The target was a bacterial mRNA interferase.

Target sequence: MVKEFEVYLVNLDPTVGLEIKKTRPCVVLSSAEMNSVLGTVIIAPMTTTLRGYPSRLEIRFQSKFCEICLDQIRAVDESRLSKNSLGRLKQEDIDEVKDTMVEMFKL

Starting antibody Fv, heavy chain (HC) and light chain (LC): VH: QVQLVQSGAEVKKPGSSVKVSCKASGGILNSRRISWVRQAPGQGLEYLGYIALFNGHPNYNEKFKGRVTITADKSTSTAYMELSSLRSEDTAVYYCARPVLDEEDPSNYAYVWGQGTMVTVSS VL: DVVMTQSPLSLPVTLGQPASISCRSSQSLLDSDGNTYLNWFQQRPGQSPRRLIYKVSNRVSGVPDRFSGSGSGTDFTLKISRVEAEDVGVYYCMQFEGKRWTFGQGTKLEIK

This is the structural model for those sequences.
């Protein structure tokens, strides 16, 4: 079962233009309940290229300095995800992701 | 070009509070954080915390937790740092700093610093 | 939390002579990506700090080539090959973990 706020390697290709591409770590944003029913998951890519956009969150995950790219949220088929999770975000980072999404979507 | 302009110098009595402002202007939107650092006379730099302007989410150095409050007004691109229960050792220049895109290395940040705000705590 | 320790804390130097500043961290700064995000800052009297060196050894554009950085793991060094009058100030090593900054205590460089 794919759970929210766990990180998987995800094959993002094919892509167009400024869409973040390649196979890379992505954090799952959709709930485990949704994921189990739909066969798709909603993810945000992670990149070591720092842009500093308001929608991009600096974190350190498994000793890597990177950004979670909430401006590049997308739905993907669960078959694009690696078999094993790389781990879960720290609660401090989860809280900031949530706060950013609330503001990003004017909720 | 990004600029950070801080509020003016303040003289405060022990036990009071001070609130320093930091207004960001100019340049392309390329950062969401403002960090606060201080420097007592003849001393080194000391990190206080940061705020993410977009979401208003603060983070504090544990040493100052409970005495420092960092807030933001996204509509004016202004961050505020308030330090309460002031003591004479809080006399320092207070700086804000903002990360900007590092054109030399996209996996790194460069930083823009405010001009500093002198806060003097004396009887 | 990571502690950064600089030595010496005071460094009087004769003009034209070399200077060397050490920074030691309480734990390895080596990232799993193979990079080390260790910076050196200079603060001239009455000015805001400015970045000299990033990722251990990379000079920021406009920084004179007499400044060099080296080291790995927990031990880092800033060297000035020939000190000039304009180099007076305080030098800091600084570690950046994406959100929080950790500074060394600073090394005050003075001309004898």
């Amino acid at each position: 079962m794919v759970k929210e706020f766990e990180v998987y390697l995800v094959n993002l290709d094919p892509t167009v233009g400024l869409e973040i591409k390649k196979t890379r770590p992505c954090v799952v944003l959709s709930s485990a309940e949704m994921n189990s029913v739909l066969g798709t998951v909603i993810i945000a890519p992670m990149t070591t290229t720092l842009r500093g956009y308001p929608s991009r969150l600096e974190i350190r995950f498994q000793s890597k300095f990177c950004e979670i790219c909430l401006d590049q949220i997308r739905a993907v088929d669960e078959s694009r995800l690696s078999k094993n999770s790389l781990g879960r975000l720290k609660q401090e980072d989860i809280d900031e992701v949530k706060d950013t999404m609330v503001e990003m979507f004017k909720l | 070009q990004v600029q950070l302009v801080q509020s003016g110098a303040e003289v405060k009595k022990p036990g009071s509070s001070v609130k320093v402002s930091c207004k960001a202007s100019g340049g392309i939107l390329n950062s969401r954080r403002i960090s606060w650092v201080r420097q007592a006379p003849g001393q080194g730099l000391e990190y206080l915390g940061y705020i993410a302007l977009f979401n208003g989410h603060p983070n504090y150095n544990e040493k100052f937790k409970g005495r420092v409050t960092i807030t933001a007004d996204k509509s004016t691109s202004t961050a505020y740092m308030e330090l309460s229960s002031l003591r004479s050792e809080d006399t320092a220049v207070y700086y804000c700093a903002r990360p900007v895109l590092d054109e030399e290395d996209p996996s790194n940040y460069a930083y823009v610093w405010g001009q500093g705000t002198m806060v003097t705590v004396s009887s | 939390d990571v502690v950064m320790t600089q030595s010496p804390l005071s460094l009087p130097v004769t003009l034209g002579q070399p200077a060397s500043i050490s920074c030691r961290s309480s734990q390895s700064l080596l990232d799993s990506d193979g990079n080390t995000y260790l910076n050196w800052f200079q603060q001239r009297p009455g000015q805001s700090p400015r970045r000299l060196i990033y990722k251990v050894s990379n000079r920021v554009s406009g920084v004179p080539d007499r400044f060099s950085g080296s080291g790995s793991g927990t031990d880092f060094t800033l060297k000035i090959s020939r000190v000039e009058a304009e180099d007076v100030g305080v030098y800091y090593c600084m570690q950046f973990e994406g959100k929080r900054w950790t500074f060394g205590q600073g090394t005050k460089l003075e001309i004898k």

All structures and effects on binding described here were predicted by a model, not measured in a laboratory.

The first design carried HC R32Q+A52N (numbered sequentially along each chain). HC R32 had rested against target R56 and L57, hydrogen bonding to the R56 backbone, while HC A52 had only grazed target E96. The pair was predicted to strengthen binding greatly, and this design became the template, the base for further substitutions. HC Q32 now lay against target P54, HC N52 hydrogen bonded to target E96, and HC S31 gained a hydrogen bond to target E58. Offering a carboxylate an amide in place of a methyl group plausibly helped, although neither substitution was tested alone.

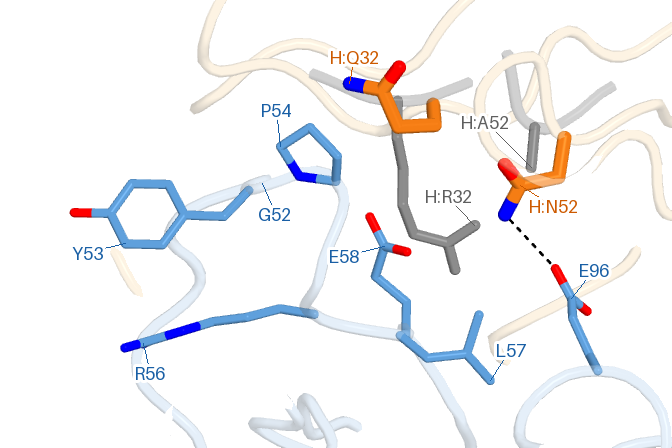
HC R32Q+A52N near target P54, R56, L57 and E96, with old side chains gray, new ones orange and target residues blue. Throughout, dashed lines are the polar contacts of just the one model drawn; the description keeps to bonds found in a majority of the models.

Next came HC S31K + LC K99H. HC S31 had hydrogen bonded to target E58, and LC K99 had formed salt bridges with target E92 and D93. This design ranked far lower and was set aside. The pose shifted, HC K31 lay against target G52, and LC H99 found no lasting partner. Histidine is shorter than lysine and mostly uncharged, so it probably suited the acidic patch poorly, though losing the serine's bond may also have mattered.

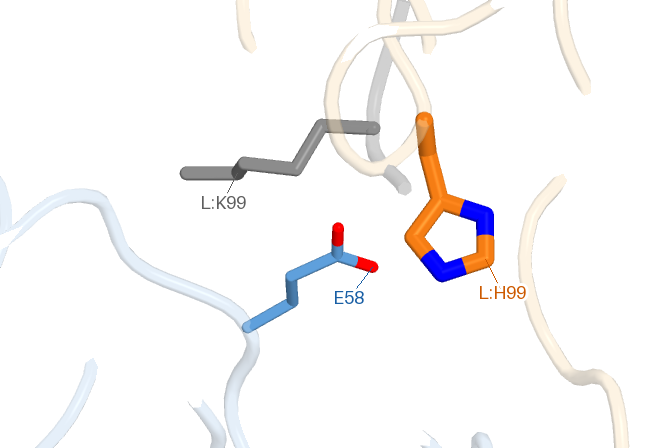
LC K99H with target E58, the old binder overlaid on the new pose.

In LC L30Y+G98P, the leucine had made no consistent contact, and the glycine had merely brushed target E58, R60 and F65. The result was a far better predicted binder and became the template. LC P98 nestled against target E58, I59, R60 and F65, and neighboring LC E97 gained contact with target R60, whereas LC Y30 only skimmed target S63. Proline may have filled space and stiffened the loop, but its effect was not isolated.

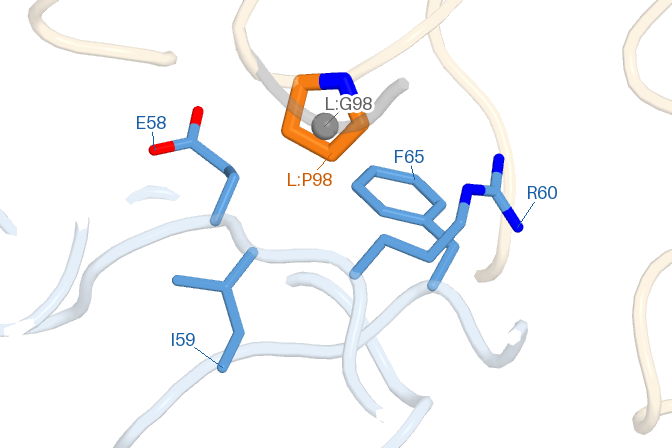
LC G98P beside target E58, I59, R60 and F65.

HC N52H + LC P98L replaced the asparagine bonded to target E96 and the proline lying against target E58, I59, R60 and F65. By the model, this design was much less likely to bind, so the template stood. HC H52 made only glancing contacts, without the hydrogen bond, and LC L98 reached just target E58 and F65. HC Y50 and HC H57 also lost packing on the target helix, suggesting that the larger side chains fitted less well.

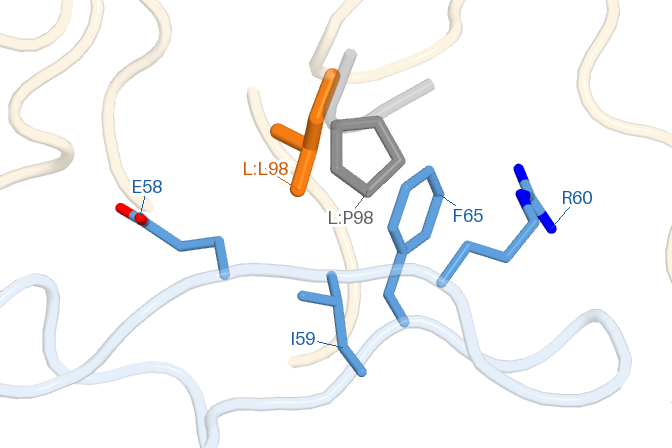
LC P98L beside target E58, I59, R60 and F65.

The fifth design was HC H57N + LC F96W. The histidine had lain along target D95, E96 and D99, hydrogen bonding to D99, and the phenylalanine had touched target F65. The substitutions were predicted to diminish binding sharply and were dropped. HC N57 kept the hydrogen bond but packed only against target E96, which HC Y50 no longer held. LC W96 still met target F65. Reduced coverage of the helix or the bulk of tryptophan could have been responsible.

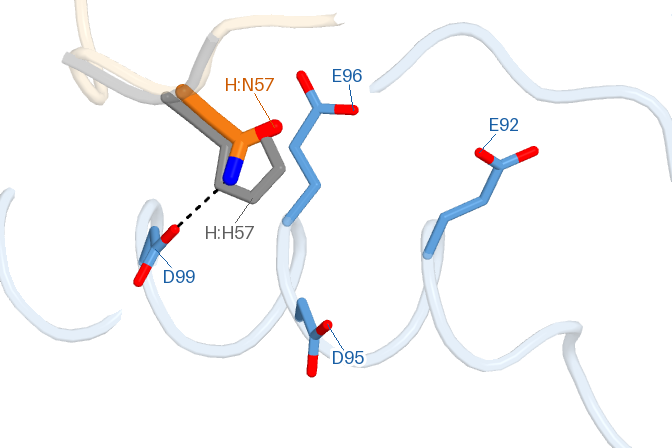
HC H57N near target E92, D95, E96 and D99.

HC F54Y + LC P98M altered a phenylalanine seated on target P54, T100, E103 and M104, along with the proline beside target E58 to R60 and F65. This was a much poorer predicted binder and was not kept. HC Y54 lost target M104, while LC M98 left the proline's site for target K90. The added hydroxyl may have been unwelcome in a partly nonpolar spot, and flexible methionine probably could not reproduce proline's fit.

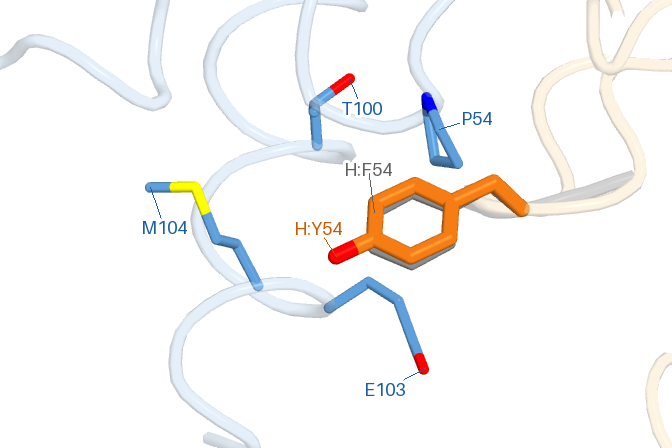
HC F54Y among target P54, T100, E103 and M104.

In HC N55S + LC K99R, the asparagine had touched target D99 and T100, hydrogen bonding to T100. The lysine had bonded to the backbone of target E92 and formed salt bridges with target D93 and E96. This design ranked higher and became the template. HC S55 retained the packing without the hydrogen bond, and LC R99 bridged to target E92 and D93. These contacts did not clearly explain the gain.

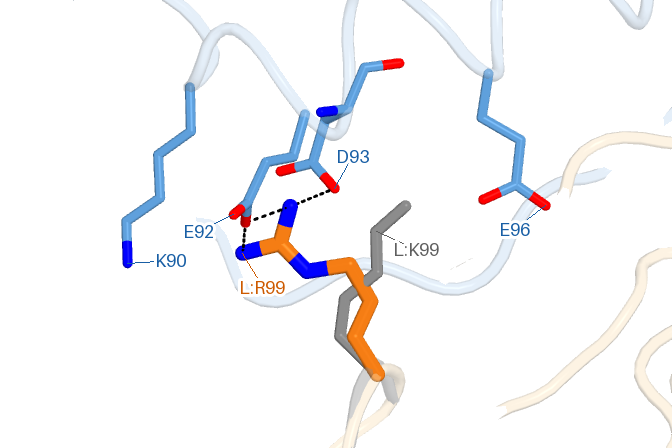
LC K99R near target K90, E92, D93 and E96.

HC N30D+Q32R changed an asparagine that had grazed target G52 and the glutamine resting on target P54. It was predicted to weaken binding, and the template was retained. HC D30 had no stable contact, while HC R32 bonded to the backbone of target G52 and formed a salt bridge with target E58. HC S31 lost its bond to that glutamate and HC R33 its packing there, so the new bridge may have displaced useful interactions.

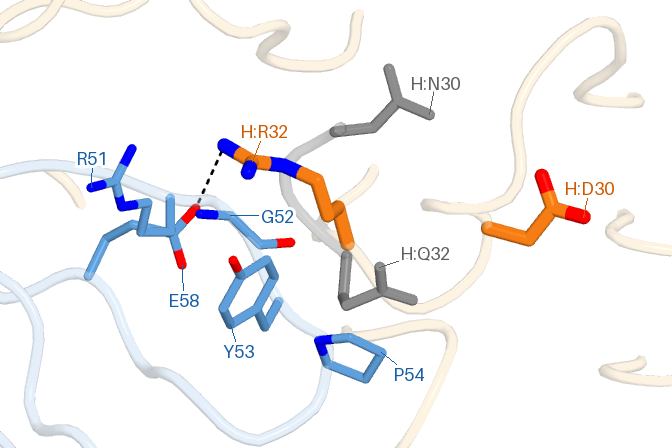
HC N30D+Q32R near target G52, P54 and E58.

The ninth design, HC Y50R + LC F96L, replaced a tyrosine that had packed against and hydrogen bonded to target E96, and the phenylalanine touching target F65. It ranked far lower and was discarded. HC R50 scarcely reached target E96 despite its complementary charge, and both LC L96 and LC Y37 were out of contact with target F65. Aromatic shape probably mattered at one or both substituted positions.

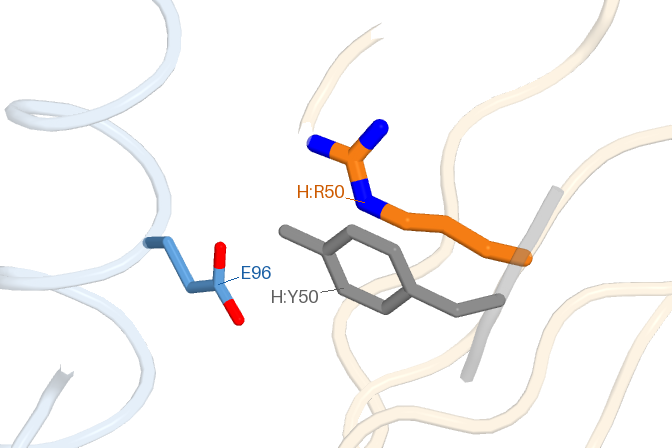
HC Y50R beside target E96.

HC S55K + LC Y37I exchanged the serine lying on target D99 and T100 and the tyrosine lying on target F65. The model judged this design far less likely to bind, leaving the template unchanged. The antibody could not be placed reliably, so no new contacts could be read. Crowding by lysine and loss of an aromatic ring were both possible causes.

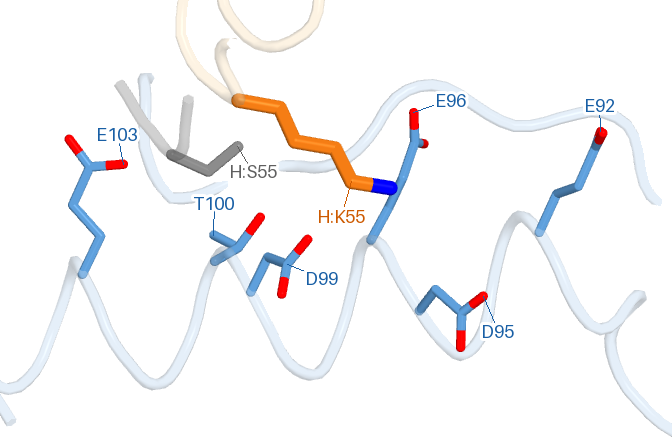
HC S55K with target E96, D99, T100 and E103.

LC Y30L+R99K restored two starting residues. The tyrosine had no persistent contact in the template, and the arginine had bridged to target E92 and D93. Predicted binding was essentially unchanged, and the template stayed. LC L30 brushed target R60, LC K99 bridged to target D93 and E96, and LC R100 picked up target E92. Unless opposing effects cancelled, LC position 30 tolerated both residues, and either positive side chain served at LC position 99.

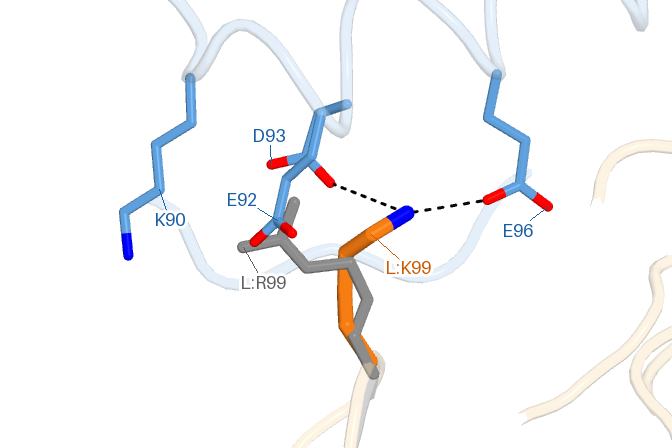
LC R99K near target K90, E92, D93 and E96.

In HC H57R + LC D33F, the histidine had covered target D95, E96 and D99, and the aspartate had touched target K64. The design was a far poorer predicted binder and was not adopted. HC R57 covered the same residues, now with a salt bridge to target D99, and LC F33 still touched target K64, though HC S55 lost target T100. The contacts explained little of the drop; removing a negative charge beside a lysine may have contributed.

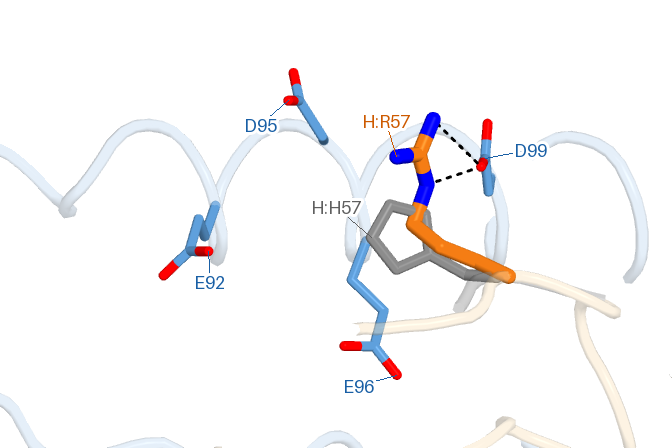
HC H57R near target E92, D95, E96 and D99.

HC R33G+S107K followed. The arginine had lain against target E58, bonded to its backbone and formed a salt bridge with target E96, while the serine had lightly touched target T48, L50 and F65. The pair was predicted to weaken binding severely and was dropped. Neither new residue held a contact, the pose moved, and HC S31 and HC Y50 lost their hydrogen bonds. The arginine had plausibly anchored the antibody across strand and helix, although the added lysine could also have disturbed the fit.

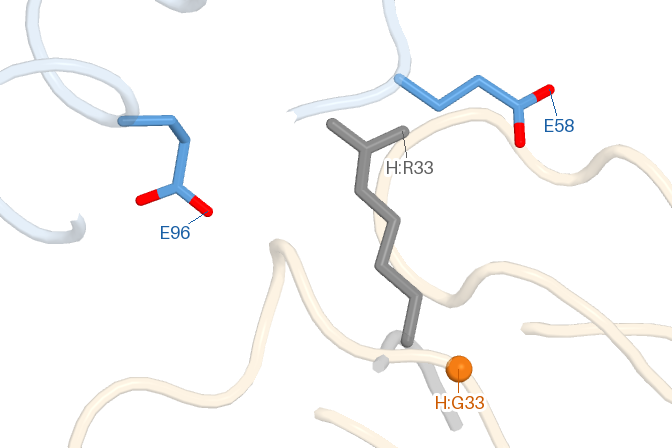
HC R33G with target E58 and E96.

In HC P106K + LC Y37F, the proline had shared a backbone hydrogen bond with target L50, and the tyrosine had leaned on target F65. This design ranked about level with the template, which was kept. Both interactions survived, and LC D33 gained a salt bridge with target K64. Apparently the backbone bond did not require proline, nor the ring contact a hydroxyl.

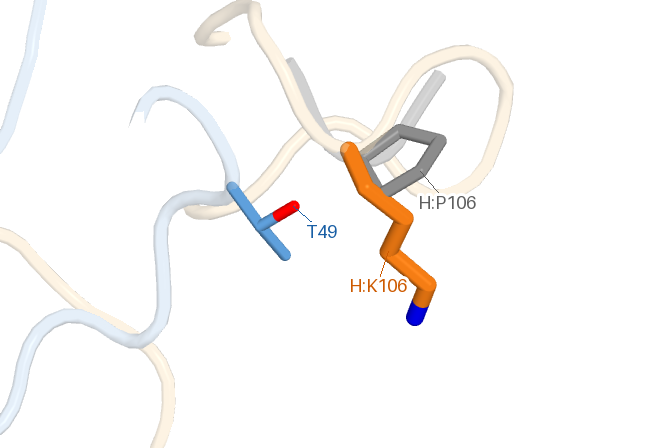
HC P106K near target T49.

The best design overall was the seventh, carrying HC R32Q+A52N+N55S and LC L30Y+G98P+K99R. It ranked far higher than the start, and its interface was predicted with confidence.

Its sequence: VH: QVQLVQSGAEVKKPGSSVKVSCKASGGILNSQRISWVRQAPGQGLEYLGYINLFSGHPNYNEKFKGRVTITADKSTSTAYMELSSLRSEDTAVYYCARPVLDEEDPSNYAYVWGQGTMVTVSS VL: DVVMTQSPLSLPVTLGQPASISCRSSQSLYDSDGNTYLNWFQQRPGQSPRRLIYKVSNRVSGVPDRFSGSGSGTDFTLKISRVEAEDVGVYYCMQFEPRRWTFGQGTKLEIK

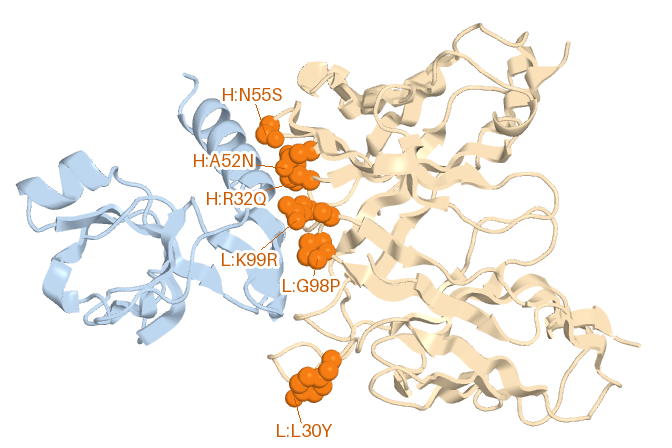
The final complex, with the target pale blue, the binder pale orange and side chains that differ from the start as orange spheres.

Taken together, the predictions favored hydrogen bond donors and positive charge along the target's acidic helix: HC R33, Y50 and N52 at target E96, HC H57 at target D99, and lysine or arginine at LC position 99 near target E92 and D93. They also favored a small HC S55 and a nonpolar HC F54 beside target T100. On the strands, the preferred designs offered HC S31 to target E58 and surrounded target F65 with compact LC P98 and aromatic rings at LC positions 37 and 96 and HC position 109.

Because substitutions came in pairs, these individual preferences remained inferences. The predictions argued against replacing LC P98 with a longer side chain, removing the rings around target F65, or adding positive charge at the expense of a well-fitted contact merely because the target surface was acidic.